# Side-chain replacements in a minibinder against a bacterial lipocalin

The binder covered a largely hydrophobic surface on its target, a bacterial lipocalin family protein. An exposed loop rich in valine, proline and leucine formed much of the site, along with aromatic side chains from the target's helices and a few basic residues. All structures and binding effects described here were computed, and none was measured.

Target sequence: MSMIQTIVTSLFHGHSVKTDPMPDFNLERYLGEWHEIARLENWFERGLSRVLARYDRREDGSISVVNSGYDVRTGERKEARARAVAGDAPNHLKVYFVPLVYGRYEVAFLDENYTRSVVSGGSLNYLWLLARSPQLKDDELQPMLHCAEKLGYDTSRLIYANVQASPDK

Starting binder sequence: MSDEEIKEKMELMKRLSYAYADLKAYQKKYNDPNVKEALKILKEIMWVLFAPAFGVEIDDDDDD

Predicted structure:
Amino acid sequence: MSMIQTIVTSLFHGHSVKTDPMPDFNLERYLGEWHEIARLENWFERGLSRVLARYDRREDGSISVVNSGYDVRTGERKEARARAVAGDAPNHLKVYFVPLVYGRYEVAFLDENYTRSVVSGGSLNYLWLLARSPQLKDDELQPMLHCAEKLGYDTSRLIYANVQASPDK
Amino acid sequence: MSDEEIKEKMELMKRLSYAYADLKAYQKKYNDPNVKEALKILKEIMWVLFAPAFGVEIDDDDDD
Repeated sequence: MSMIQTIVTSLFHGHSVKTDPMPDFNLERYLGEWHEIARLENWFERGLSRVLARYDRREDGSISVVNSGYDVRTGERKEARARAVAGDAPNHLKVYFVPLVYGRYEVAFLDENYTRSVVSGGSLNYLWLLARSPQLKDDELQPMLHCAEKLGYDTSRLIYANVQASPDK
Repeated sequence: MSDEEIKEKMELMKRLSYAYADLKAYQKKYNDPNVKEALKILKEIMWVLFAPAFGVEIDDDDDD
């Protein structure tokens, strides 16, 4: 390992988040649409609202990922496509938007009916709260926030971008 | 980073990722020791440039 790679790894791993395996995680039940209830702000989603993720099984066994959202300034719909493959645990995925470079996707909380999910990106800067519904009641949200706090995330930094802007703007 | 700087850096990541994939395909076919070393260096460059900036990982590619 080069000295540069060692330094970068040390800085990155000083903020690393590790999530527990979920042995009973069922990826087929996890597929379909997920609304982004909240996120930590990141460069990929900056300025987007009404973010939606859709996961589908591909013929080769990998997962199609289609993320969409609306630019809050212009109302323009934006879309990004990726491919996900299995990671090191049933509830862990590697998400590729380009070859050979991936983001960690680690489900840290999932309710028994697969309707609410907390996803860690593997560091304290990457977190998503997802649901099958575009809105959640406070009592549905609280266990998700609690999970994030236990992992070390600052939930006061969450952005709730699923605010009303008209779909046709 | 400005929005323009982020956009340019993401485009660099895309271009280097595809170049890396093409060079891997070349190496799989021709097994050139110079290309093997070049792949190692390019992976380190991509790691330095993009891992801290975007919170991404680079695949382990020693599976030729």

The 64-residue binder laid its first helix across target Trp43 and Phe44 and along the target loop from Val98 to Val101. Its second helix met the target's N-terminal helix, and its C-terminal loop formed backbone hydrogen bonds with target Leu100, Tyr102 and Tyr126. Each design carried several binder replacements and was compared with the baseline, the best design up to that point, beginning with the starting sequence.

## Ala21 to Tyr and Asp59 to Val

Replacing Ala21 with Tyr and Asp59 with Val was predicted to weaken binding greatly. Ala21, in the first helix, had rested on target Pro99, while loop residue Asp59 had formed a salt bridge with target Lys94 and a hydrogen bond with target Tyr96. The variant could not be placed reliably, so crowding and lost polar contacts were only possible causes.

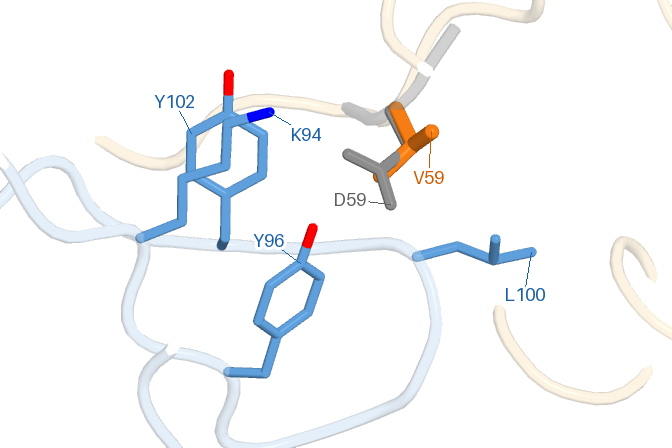
Asp59 to Val, with the old side chain in gray, the new one in orange, and target Lys94, Tyr96, Leu100 and Tyr102 in blue. In every panel, a dashed line is a polar contact in that particular model; some don't hold up in repeat predictions, and the text doesn't count them.

## Met10 to Phe, Ala21 to Gly and Glu57 to Asn

This design scored below the baseline. In the first helix, Phe10 contacted target Trp43 instead of Phe44, and Gly21 gave up the packing against target Pro99. In the loop, the shorter Asn57 kept its backbone hydrogen bond to target Tyr102 but no longer reached target Arg104.

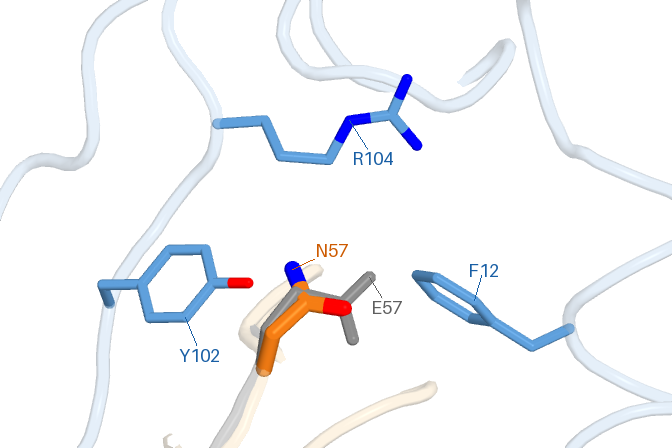
Glu57 to Asn beside target Phe12, Tyr102 and Arg104.

## Trp47 to Thr, Val56 to Met and Asp59 to Val

Predicted affinity decreased with these replacements. Val59 preserved the backbone hydrogen bond to target Leu100 but lacked the carboxylate that had engaged target Lys94 and Tyr96. Thr47, in the second helix, lost contact with target Gln5. Met56 added packing against target Phe44 and Tyr102, apparently too little to compensate.

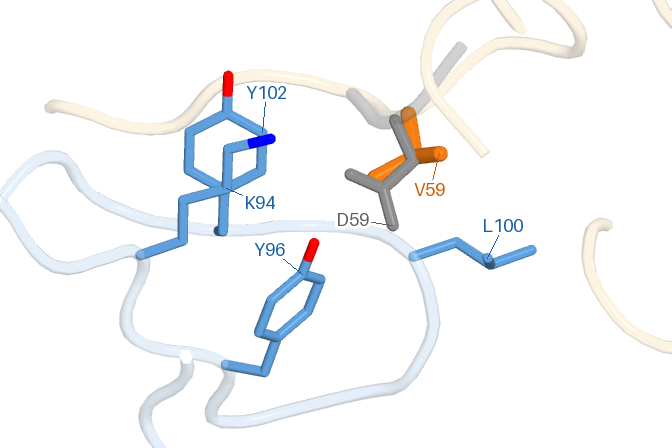
Asp59 to Val with target Lys94, Tyr96, Leu100 and Tyr102.

## Glu44 to Asn and Val56 to Thr

The pair was predicted to destabilize the complex severely, and no dependable binding geometry emerged. Binder Glu44 had only grazed target Ser2 and Gln5, whereas Val56 had packed against target Val101. Threonine resembles valine in shape, but its hydroxyl may have been costly beside that nonpolar partner.

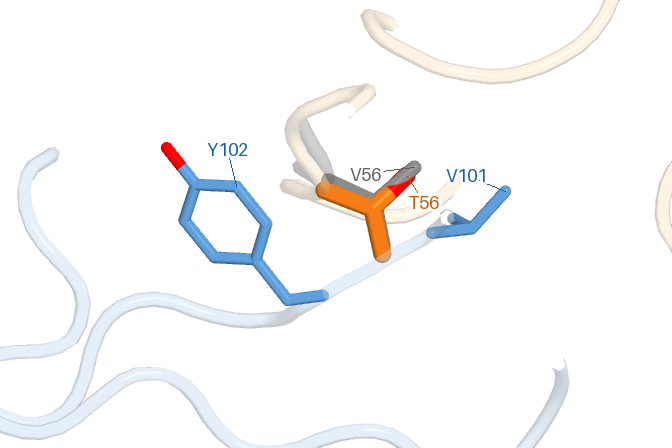
Val56 to Thr next to target Val101 and Tyr102.

## Met46 to Leu and Glu57 to Tyr

Together, Met46 to Leu and Glu57 to Tyr were predicted to strengthen binding, and both entered the baseline. Tyr57 kept the backbone hydrogen bond to target Tyr102 and the packing against target Tyr102 and Arg104. An aromatic ring plausibly offered those flat side chains a broader surface. Leu46, in the second helix, remained marginal to the interface, though its contribution was not isolated.

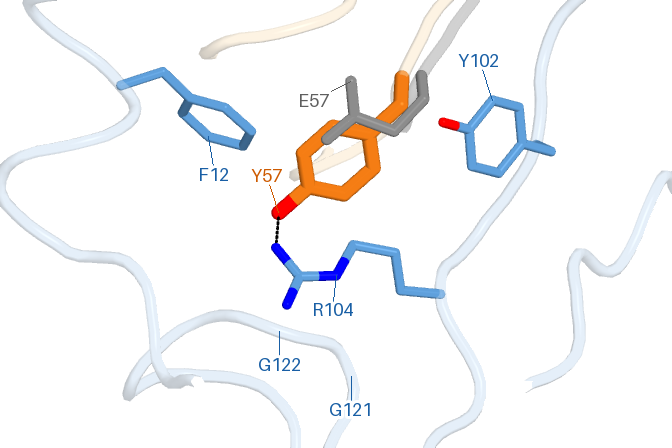
Glu57 to Tyr among target Phe12, Tyr102, Arg104, Gly121 and Gly122.

## Trp47 to Gln and Val56 to Lys

This combination scored far below the new baseline and yielded no trustworthy pose. Trp47 had lain against target Gln5, and Val56 against target Val101. Removing a large ring and bringing a charge to a hydrophobic contact could each have contributed.

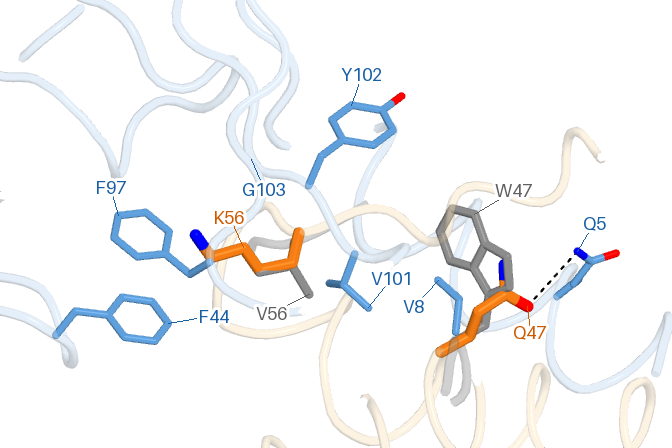
Val56 to Lys and Trp47 to Gln, with target residues including Gln5, Val8 and Val101.

## Ser17 to Gly and Tyr20 to Arg

These first-helix replacements were predicted to be very harmful. Ser17 had fitted against target Val98 and Pro99, which glycine scarcely reached, while Arg20 maintained tyrosine's contact with target Leu100. The contacts pointed toward glycine, which also tends to loosen a helix.

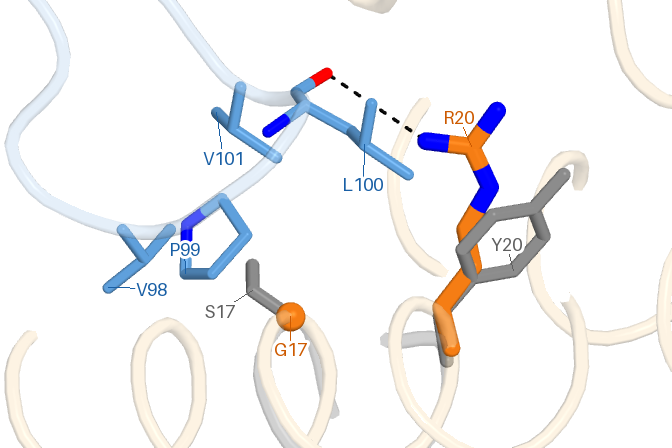
Ser17 to Gly and Tyr20 to Arg along target Val98, Pro99, Leu100 and Val101.

## Met10 to Tyr, Ser17 to Gly and Ala51 to Val

Binding was predicted to weaken in this design. Val51 added loop packing against target Val8 and Phe12, but Gly17 again lost its close fit to the target loop. Tyr10 gave up methionine's contact with target Phe44 and only brushed target Phe97. The first-helix losses apparently outweighed the gain.

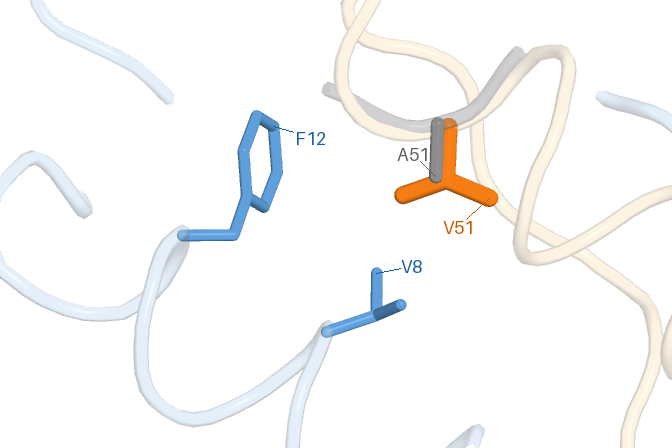
Ala51 to Val beside target Val8 and Phe12.

## Ala53 to Pro and Ile58 to Thr

Predicted affinity decreased sharply with these loop replacements, and the binder's placement became uncertain. Ala53 had made little contact with target Trp43, while Ile58 had packed against target Leu100 and Val101. Proline may have constrained the loop unfavorably, and threonine offered less hydrophobic surface.

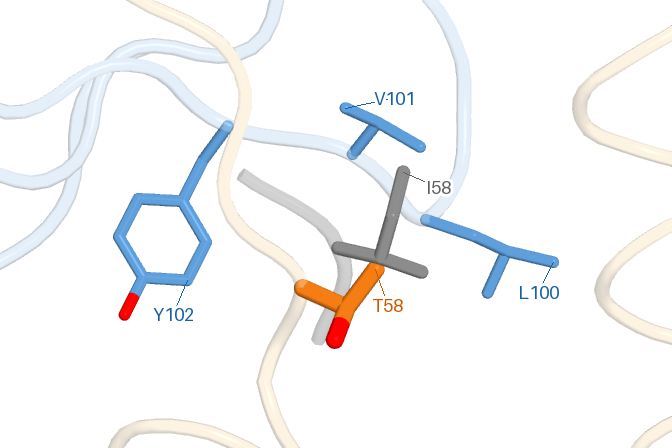
Ile58 to Thr with target Leu100, Val101 and Tyr102.

## Ser17 to Met and Tyr20 to Asp

This pair was predicted to destabilize the complex greatly, leaving no reliable structure to inspect. Methionine may have been too large for serine's place against target Val98 and Pro99. Aspartate, short and charged, seemed a poor substitute for the ring that had covered target Leu100.

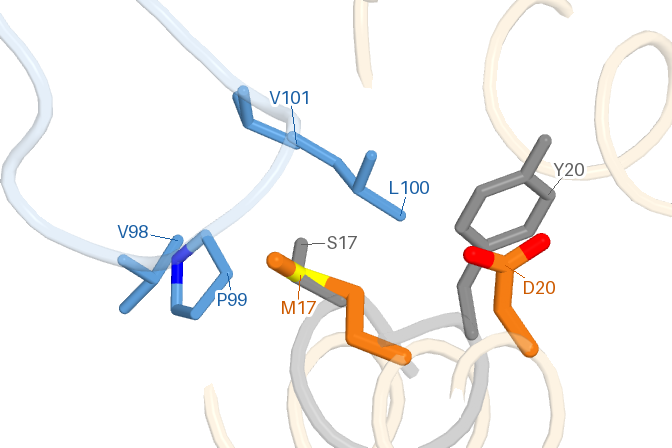
Ser17 to Met and Tyr20 to Asp beside target Val98 through Val101.

## Ile6 to Lys, Met10 to Tyr and Tyr20 to Arg

These first-helix replacements were predicted to strengthen binding greatly, and all were carried into the baseline. Tyr10 packed against both target Trp43 and Phe44, where methionine had engaged only Phe44, suggesting a better aromatic fit. Lys6 and Arg20 retained the contacts with target Trp43 and Leu100, respectively, plausibly through their long aliphatic stems. Binder Met13 also gained packing against target Val101.

No single replacement could take the credit. Tyr10 and Arg20 had each appeared earlier in a lower-scoring design containing Gly17, which added to the suspicion of that glycine.

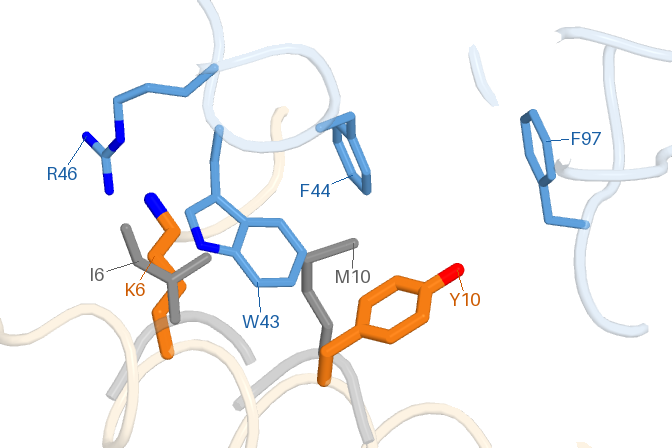
Met10 to Tyr and Ile6 to Lys with target Trp43, Phe44, Arg46 and Phe97.

## Leu16 to Phe, Ser17 to Gly and Asp60 to Glu

The design scored below the updated baseline. Gly17 lost serine's packing against target Val98 and its hydrogen bond to the backbone of target Pro99. Binder position 16 had no lasting target contact before or after, and a new hydrogen bond from Glu60 to target Gln5 did not make up the difference.

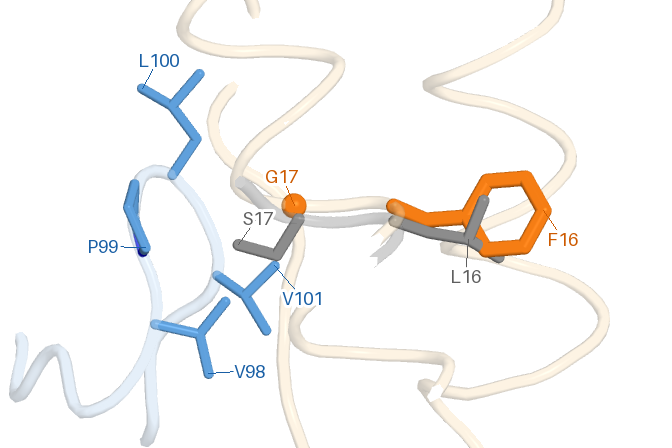
Ser17 to Gly and Leu16 to Phe with target Val98 through Val101.

## Tyr10 to Asp and Val56 to Leu

A large decrease in predicted affinity followed these replacements. Asp10 lost the packing against the target's aromatic pair and only skimmed target Trp43, while Leu56 still met target Val101. Binder Met13 also lost its packing and Ser17 its hydrogen bond, suggesting a disturbance along the first helix.

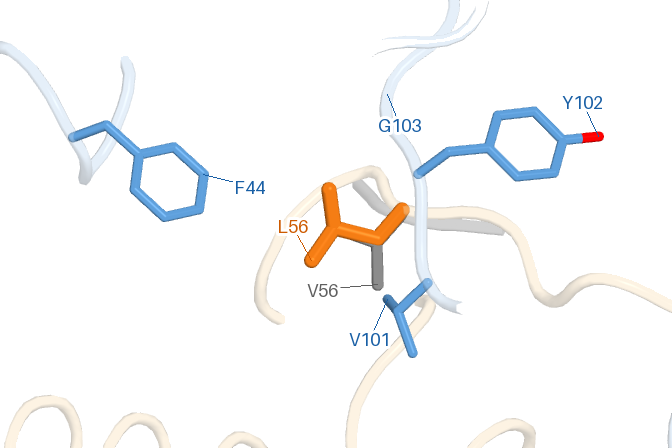
Val56 to Leu among target Phe44, Val101, Tyr102 and Gly103.

## Gln27 to Asn, Val48 to Ile and Ala51 to Val

This set was predicted to be harmful. None of the new side chains held a steady target contact, and of the old ones only Val48 had grazed target Ile4 and Val8. Binder Ser17 lost its hydrogen bond to target Pro99, but contacts at the replaced positions did not explain the result.

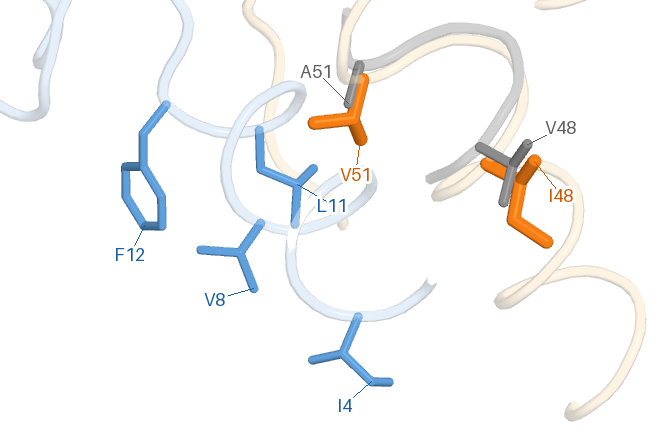
Ala51 to Val and Val48 to Ile with target Ile4, Val8, Leu11 and Phe12.

## Ser17 to Gly and Asp60 to Glu

These replacements, with Leu16 left intact, were predicted to weaken binding. Gly17 again forfeited the hydrogen bond to target Pro99, and Glu60 only brushed target Gln5. Binder Tyr18 and Pro52 lost packing as well, although Arg20 gained a hydrogen bond to the backbone of target Leu100.

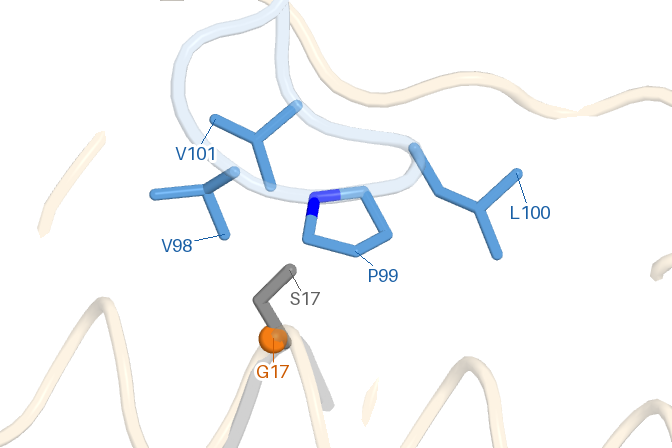
Ser17 to Gly alongside target Val98, Pro99, Leu100 and Val101.

## Glu44 to Phe, Ala53 to Phe and Val56 to Glu

The complex was predicted to be strongly destabilized, with no well-defined pose. In this baseline, binder Glu44 hydrogen-bonded to target Ser2 and Gln5, which a phenylalanine side chain could not do. Glu56 put a charge where valine had met target Val101, and Phe53 added bulk at a position without a steady partner.

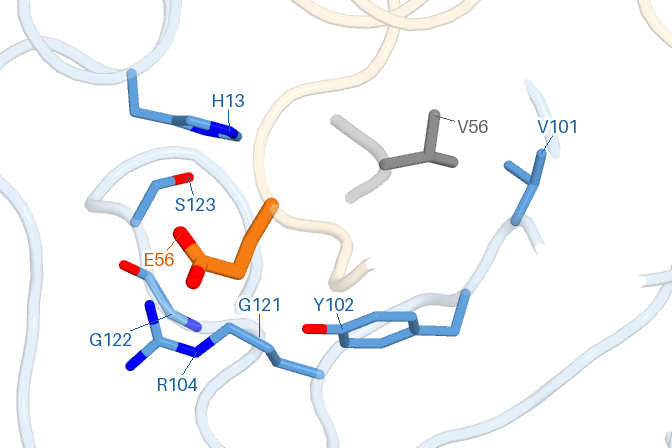
Val56 to Glu, laid onto the earlier design's pose, with target residues including Val101, Tyr102 and Arg104.

## Ala21 to Ile, Val56 to Ile and Tyr57 to Trp

This design scored far below the baseline. Trp57 reached target Phe12 and Gly122 but lost tyrosine's hydrogen bond and packing with target His13. Ile56 contacted target Tyr102 instead of Val101. Ile21 added target Leu100, while binder Ser17 and Tyr18 lost their packing against target Val98. The extra bulk may have shifted an already close fit.

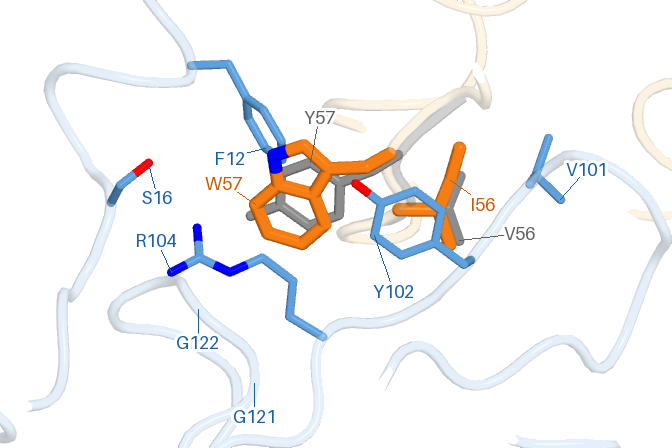
Tyr57 to Trp and Val56 to Ile with target residues including Phe12, Val101, Tyr102 and Arg104.

## Asp3 to Gln and Ser17 to Trp

These first-helix replacements were predicted to weaken binding severely, and the binder could not be positioned with confidence. Neutral glutamine could not reproduce the salt bridge from Asp3 to target Arg46, and tryptophan probably overfilled serine's space beside target Val98 and Pro99.

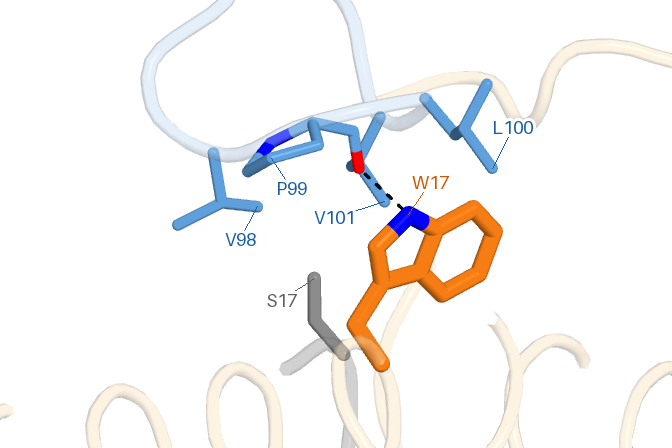
Ser17 to Trp beside target Val98 through Val101.

## The best design and what the predictions favored

The best design combined Ile6 to Lys, Met10 to Tyr, Tyr20 to Arg, Met46 to Leu and Glu57 to Tyr. It scored far above the starting binder, and its interface was predicted with confidence.

Final binder sequence: MSDEEKKEKYELMKRLSYARADLKAYQKKYNDPNVKEALKILKEILWVLFAPAFGVYIDDDDDD

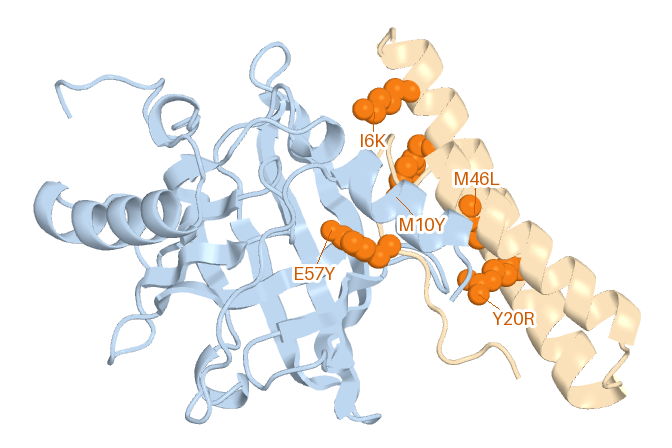
The whole final complex, with the target in pale blue, the binder in pale orange and the side chains that differ from the start as orange spheres.

Along the binder's first helix, the predictions favored tyrosine at position 10 against target Trp43 and Phe44, together with long, basic side chains at positions 6 and 20. Small residues suited the approach to target Pro99: alanine at binder position 21 and a hydrogen-bonding serine at 17. Every design with glycine or a bulkier residue at either position scored below its baseline.

In the binder's loop, the predictions favored valine at 56 and isoleucine at 58 against target Val101, and tyrosine at 57 among target His13, Tyr102 and Arg104. Every design that replaced Val56 scored lower, even with another hydrophobic residue. Acidic side chains were best kept where they had polar partners: binder Asp3 with target Arg46, binder Glu44 with target Ser2 and Gln5, and binder Asp59 with target Lys94 and Tyr96.

Because replacements came in groups, these preferences remained inferences. Within that limit, the predictions favored avoiding acidic residues at binder positions 10, 20 and 56, polar substitutes at 56 and 58, and added bulk where the first helix lay close to the target loop.